The target is a DUF6950 domain-containing protein. Its binding site combines a helical face, several strands bearing aromatic and aliphatic side chains, and the adjoining loops.

Target sequence: MKNLDWQDKLLEQVVLREKVKFEWGKHDCCLFAADVVMAMTGVDYASEFRGKYSTEIGAKRLLAKANEDGLTGVLDGKFAQVDLPYVQRGDLVMVQTDAGPALGIYWSGQSVWLQGLEGVQLFINIKERILKAWRV

Starting design, an 89-residue minibinder: MSEEERKLAERALKKLKEIIKERPKEFEELVRKYEEGETFRRPKLKVGDTAIYVIEDDEGKPYVLMITDGKIRIFDFRYDPKTKELSLL

A binder loop forms backbone hydrogen bonds with target Leu122 and Ile124, while the binder's strands cover target Leu11, Trp107 and Trp113. All structures and binding changes described here are computed, not measured. Each variant is made from the baseline, the best design so far, and compared with it; mutated residues always belong to the binder.

The first variant pairs T39S with I74F. Thr39, in a loop, grazes target Ile124 and Asn125, and Ile74, on the fourth strand, scarcely reaches target Trp107. Versus the starting design, this variant is probably the stronger binder, and it becomes the baseline. Ser39 remains peripheral, but Phe74 rests against target Gln7, Leu11 and Trp107. The larger ring plausibly fills space between helix and strand, although neither mutation is tested alone.

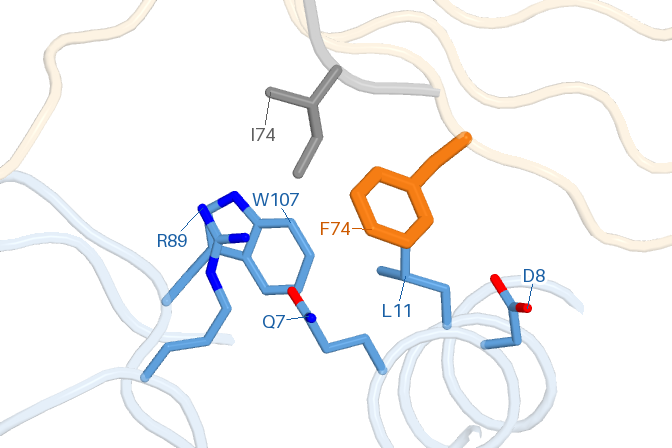
I74F, with the old side chain in gray overlaid on the new pose, the new one in orange, and target residues including Gln7, Leu11 and Trp107 in blue. These views use one predicted model apiece and draw its polar contacts as dashes; the discussion ignores those that don't recur across predictions.

R42S shortens a loop residue that lies against target Leu122 and Ile124 and pairs its backbone with the former. With R42S, predicted binding improves, and the mutation is kept. Serine preserves these contacts, and binder Phe40 gains target Ile126. A long, charged side chain appears unnecessary beside these nonpolar residues.

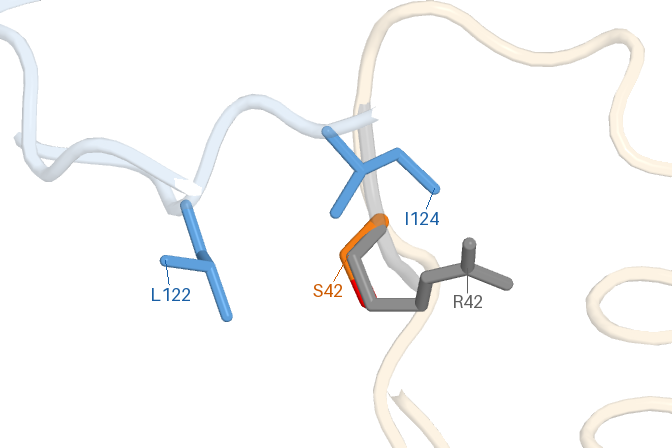
R42S beside target Leu122 and Ile124.

F40M, Y53V and D57S come together. Phe40 contacts target Phe123, Ile126 and Arg129, Tyr53 covers target Trp113 and Leu122, and Asp57 brushes target Gly109. Relative to the baseline, the modelled interaction is far weaker. No reliable pose emerges; losing two aromatic rings is a possible cause.

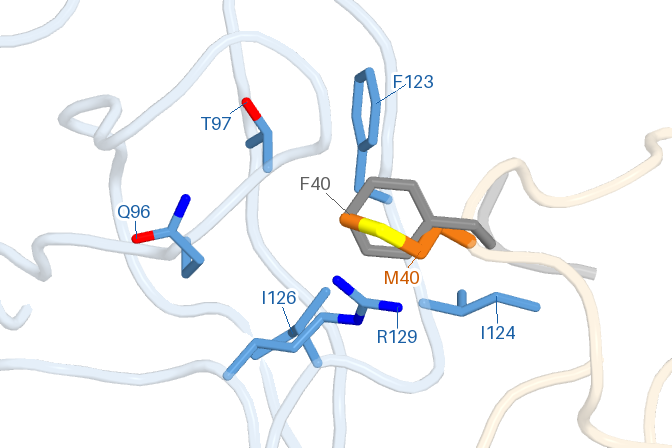
F40M near target Phe123, Ile126 and Arg129.

D69A removes a loop carboxylate lying against target Val15. When it is applied, binding should persist about unchanged, and the baseline stands. Alanine hardly reaches the valine, suggesting that the aspartate's contact is worth little.

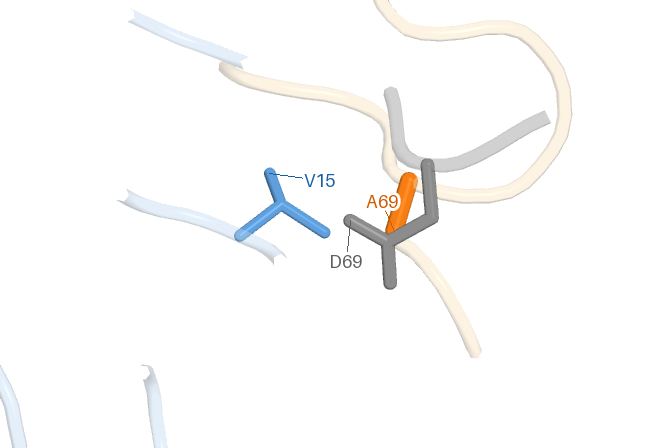
D69A beside target Val15.

Another variant combines S39M, S42M and D57Q. The serines make backbone hydrogen bonds to target Asn125 and Leu122, respectively, while Asp57 skims target Gly109. Carrying these mutations, the design is expected to bind far worse than the baseline. It cannot be placed with confidence, but the methionines may crowd the closely paired backbones.

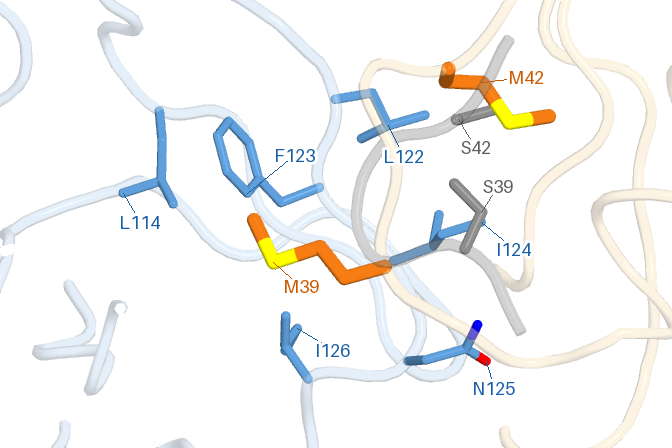
S39M and S42M, overlaid on the earlier pose, along target Leu122 to Ile126.

F40H, Y53A and D58E alter the rings lying on target Phe123 and Trp113, plus a loop aspartate hydrogen-bonded to target Tyr106 and Gly109. The computed comparison with the baseline comes out far worse. The pose is uncertain and the cause unresolved, though reduced nonpolar coverage is again plausible.

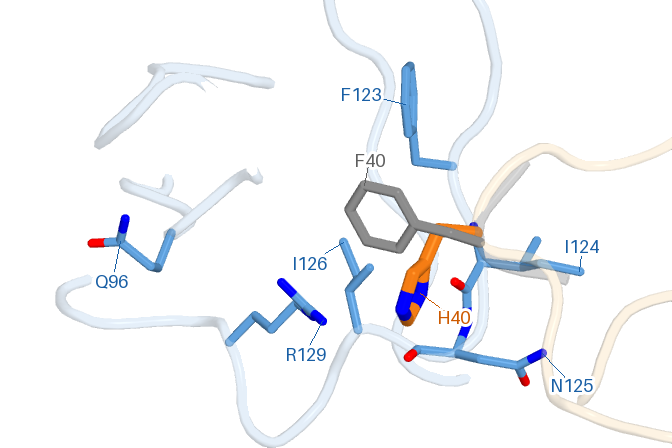
F40H near target Phe123, Ile126 and Arg129.

K46I and I55K exchange charged and nonpolar character between two strands. Lys46 forms a salt bridge with target Glu18, and Ile55 sits on target Leu122. Versus the baseline, this variant is probably much the weaker binder. Lys55 hydrogen-bonds to target Ser108, but target Glu18 loses binder Lys44 and Lys46 as partners, gaining Lys71. Placing a charge against the target's leucine may add to the cost.

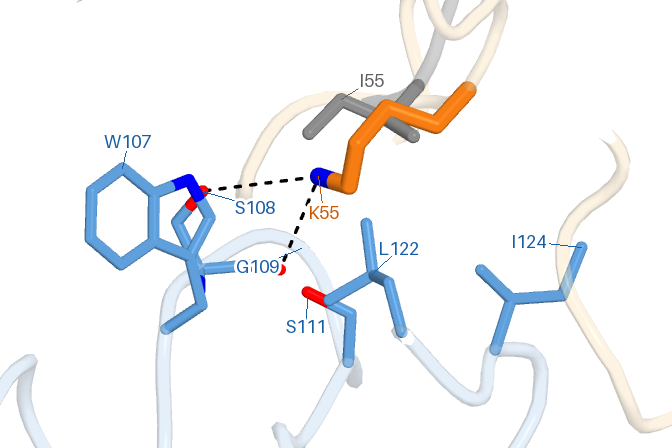
I55K among target Trp107, Ser108 and Leu122.

R41I replaces a loop arginine that hydrogen-bonds to target Gln121 and leans on target Phe123. With R41I, modelled binding improves, giving a new baseline. Isoleucine lies against both residues, although binder Phe40 loses its contact with target Phe123. Compact nonpolar packing seems to serve better here than a flexible side chain's hydrogen bond.

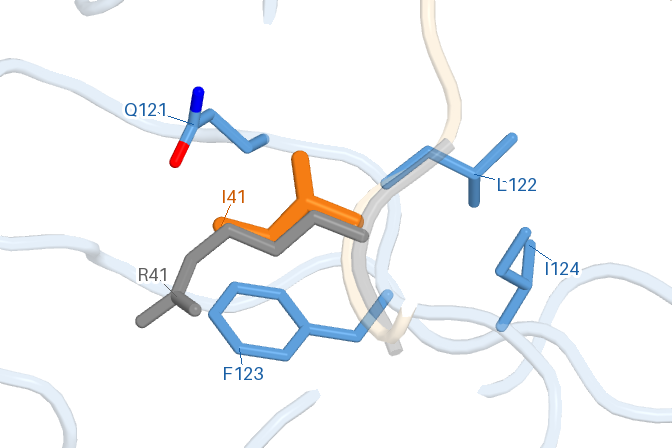
R41I beside target Gln121 and Phe123.

L65K, I72H and F74L change one nonpolar patch. Leu65 and Phe74 meet target Trp107, and Ile72 lies along the target helix at Asp8, Leu11, Glu12 and Val15. Relative to the baseline, the predicted interaction is far weaker. No dependable pose results, but burying lysine and histidine in this patch would likely be costly.

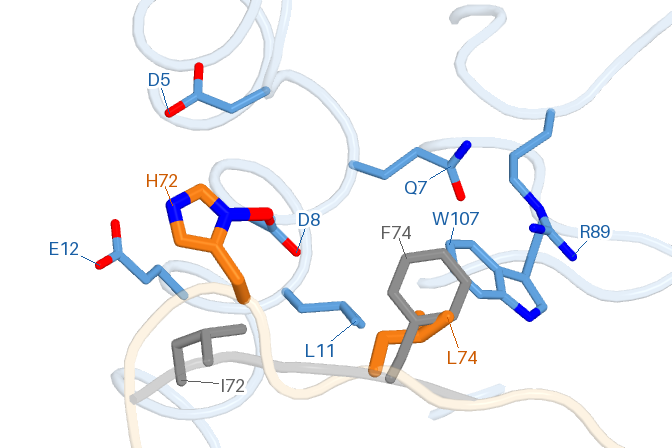
F74L and I72H near target Leu11, Glu12 and Trp107.

I72G removes the loop side chain covering that same stretch of target helix. When it is applied, binding should weaken sharply. Glycine only skims the helix, and farther away binder Asp58 loses its hydrogen bonds to target Tyr106 and Gly109. Lost packing and a looser backbone may together unsettle the interface.

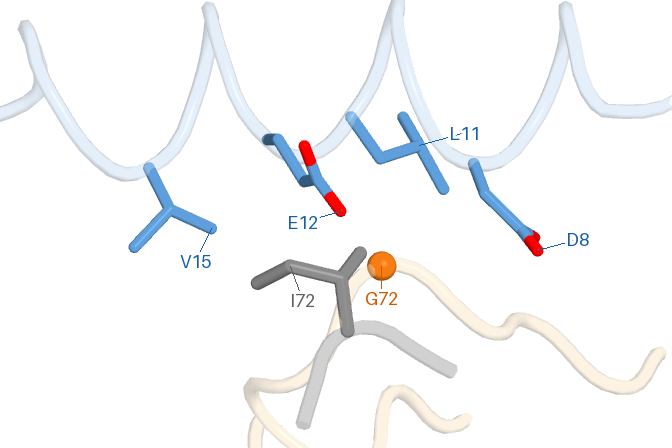
I72G opposite target Asp8, Leu11, Glu12 and Val15.

R73K changes a fourth-strand arginine in marginal contact with target Asp8. Carrying it, the design is predicted to bind like the baseline, which is retained. Lysine forms a salt bridge with that aspartate, but the cost of shedding water may offset the attraction.

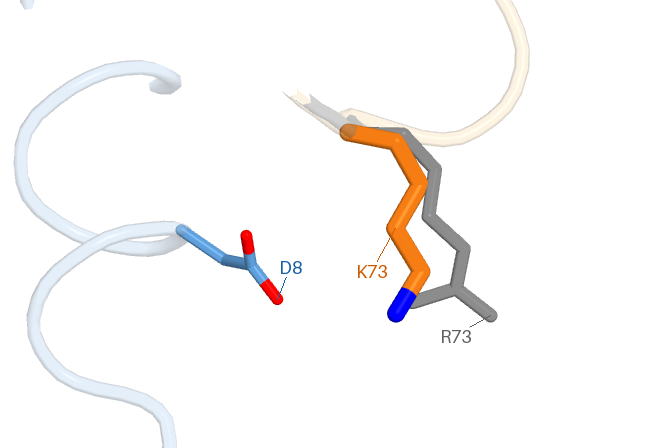
R73K beside target Asp8.

K46N, Y63S and I67L alter the salt bridge to target Glu18, hydrogen bonds to target Trp107 and Ser108, and packing against target Leu11 and Trp113, respectively. The computed comparison finds this variant roughly equivalent, so the baseline stays. Asn46 and Ser63 make no lasting contact, Leu67 keeps only target Leu11, and binder Ile72 loses helix packing. Binder Lys71 takes over the salt bridge, but the contacts do not fully explain the tolerance.

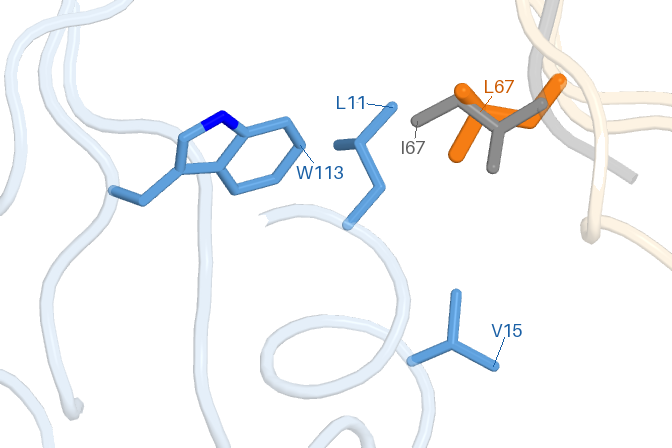
I67L near target Leu11, Val15 and Trp113.

Y63Q changes only the third-strand tyrosine bonded to target Trp107 and Ser108. Versus the baseline, this variant is probably a far weaker binder. Gln63 finds no stable partner, the pose shifts, and binder Lys46, Tyr53 and Asp58 lose contacts. Since serine is tolerated in the preceding combination, the shift may matter more than the missing tyrosine itself.

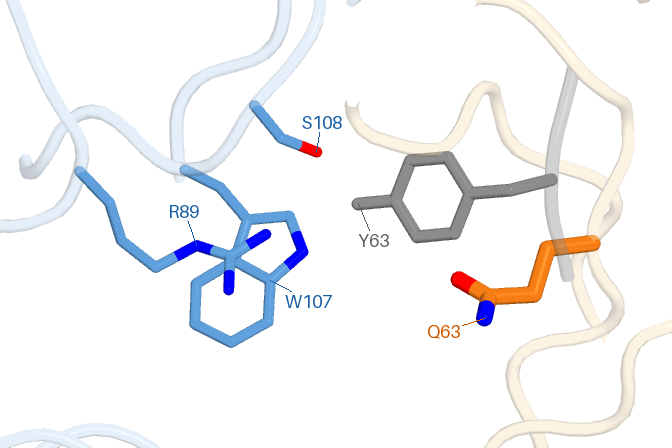
Y63Q near target Arg89, Trp107 and Ser108.

F40E comes with S87T. Phe40 now rests on target Asn125 and Arg129, whereas Ser87 has no persistent target contact. With both mutations, predicted binding holds steady, and neither is adopted. Glu40 keeps the backbone hydrogen bond to target Ile124 and forms a salt bridge with target Arg129, which may compensate for the ring.

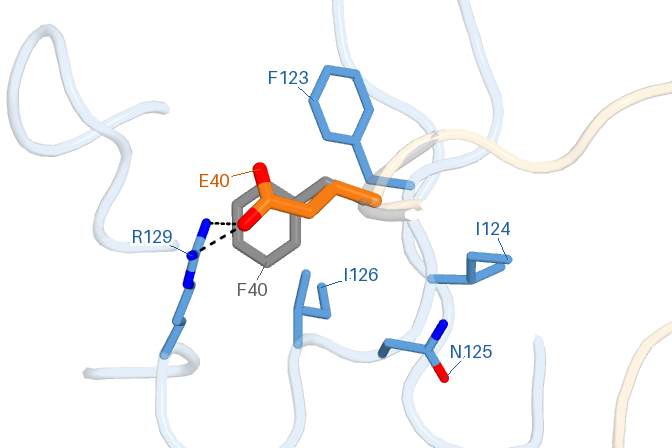
F40E beside target Ile124, Asn125 and Arg129.

G37T, I41N and K46Y follow. The Gly37 backbone bonds to target Asn125, Ile41 covers target Gln121 and Phe123, and Lys46 pairs with target Glu18. Relative to the baseline, the computed interaction is much weaker. Thr37 and Asn41 make only glancing contacts, Tyr46 replaces the salt bridge with a hydrogen bond, and binder Ile72 loses helix packing. Several losses probably add up.

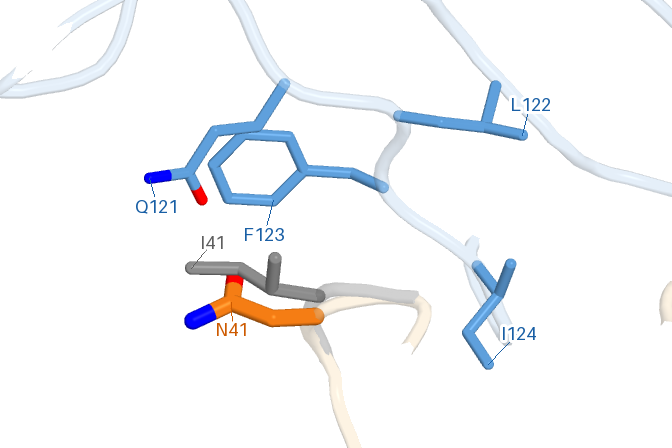
I41N along target Gln121 to Ile124.

I55L, D69K and R73K affect residues that touch target Leu122, Val15 and, faintly, Asp8, respectively. When they are applied, binding should strengthen, and all three enter the baseline. Leu55 and Lys69 preserve the packing, while Lys69 and Lys73 form salt bridges with target Glu18 and Asp8. Binder Glu56 also gains a backbone hydrogen bond to target Gly109. Reversing a negative charge near the acidic helix plausibly helps; R73K alone is neutral, and the other two are not isolated.

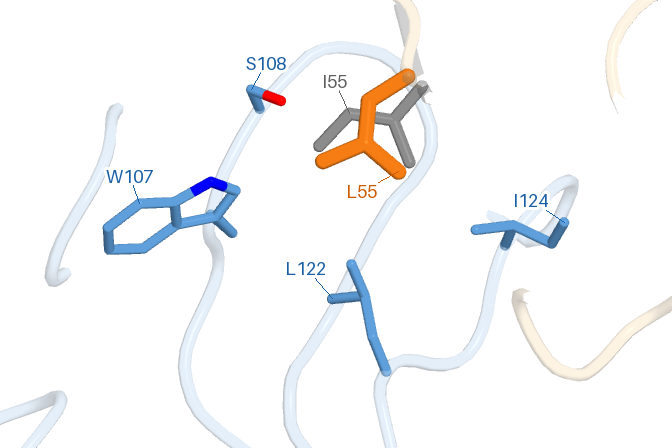
I55L among target Trp107, Ser108, Leu122 and Ile124.

I72V trims one carbon from the side chain on target Leu11, Glu12 and Val15. Carrying it, the design is expected to bind better than the baseline and replaces it. Valine touches the same residues, so the contacts do not explain the gain; it may simply fit more comfortably.

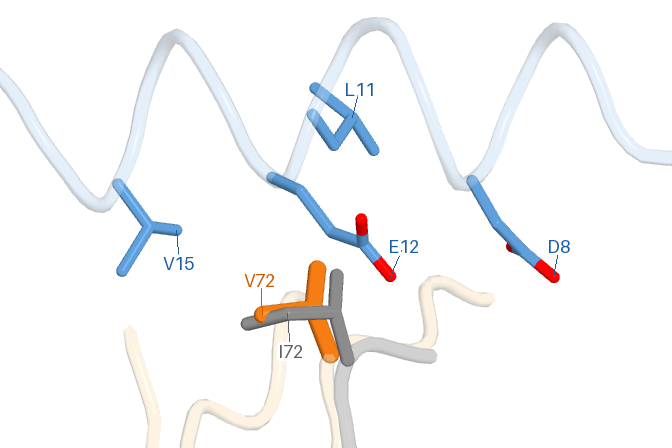
I72V against target Leu11, Glu12 and Val15.

I41A, F74L and D76E are combined next. Ile41 contacts target Gln121 and Phe123, Phe74 spans target Gln7, Leu11 and Trp107, and Asp76 pairs with target Arg89. The predicted result is worse than the baseline. Leu74 and Glu76 keep their partners, but Ala41 scarcely reaches its neighbours. Reduced nonpolar bulk at 41, 74 or both is the likely cause.

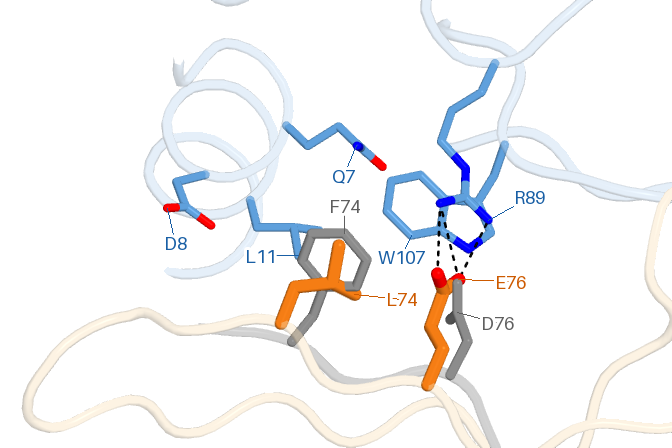
F74L and D76E near target Leu11, Arg89 and Trp107.

L55Y puts a ring at the second-strand position resting on target Leu122. Versus the baseline, this variant is probably much the weaker binder. Tyr55 instead lies on target Trp107 and Ser108 and hydrogen-bonds to target Arg89. Binder Tyr63 loses its bonds to the first two, suggesting that the new ring disrupts an already occupied site.

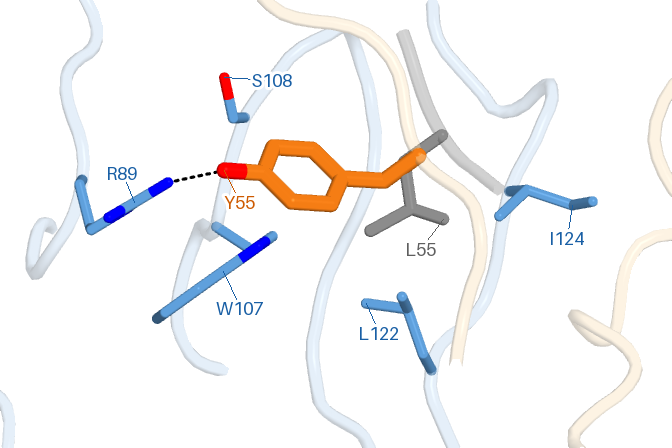
L55Y among target Arg89, Trp107, Ser108 and Leu122.

The best design overall is the baseline established by I72V. It carries T39S, R41I, R42S, I55L, D69K, I72V, R73K and I74F, has a confidently modelled interface, and is predicted to bind far better than the start.

Final sequence: MSEEERKLAERALKKLKEIIKERPKEFEELVRKYEEGESFISPKLKVGDTAIYVLEDDEGKPYVLMITKGKVKFFDFRYDPKTKELSLL

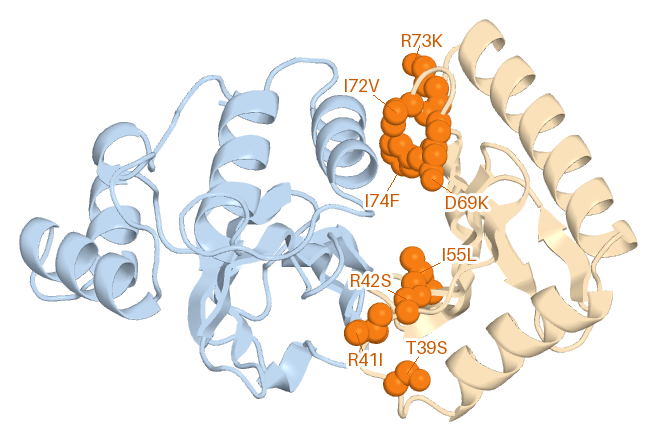
The final complex, with the target in pale blue, the binder in pale orange, and side chains that differ from the start as orange spheres.

Against this target, the predictions favor a binder loop that pairs its backbone with target Leu122 and Ile124, with isoleucine at binder position 41 and a small serine at 42. Position 40 appears to accept phenylalanine or glutamate. They also favor a largely nonpolar surface over target Leu11, Trp107, Trp113 and Leu122: aliphatic side chains at binder positions 55, 65 and 67, valine at 72, and aromatic rings at 53 and 74, though much of this evidence comes from combined mutations. Around that surface, the preferred design sets lysines at 46, 69 and 73 against target Glu18 and Asp8, and keeps polar contacts through binder Asp58, Tyr63 and Asp76. An added salt bridge alone need not help.

The predictions disfavor glycine at binder position 72, tyrosine at 55 and glutamine at 63. They also disfavor combinations that put lysine at 55 or 65, shrink residues 41 or 53, or place bulky side chains at 39 and 42.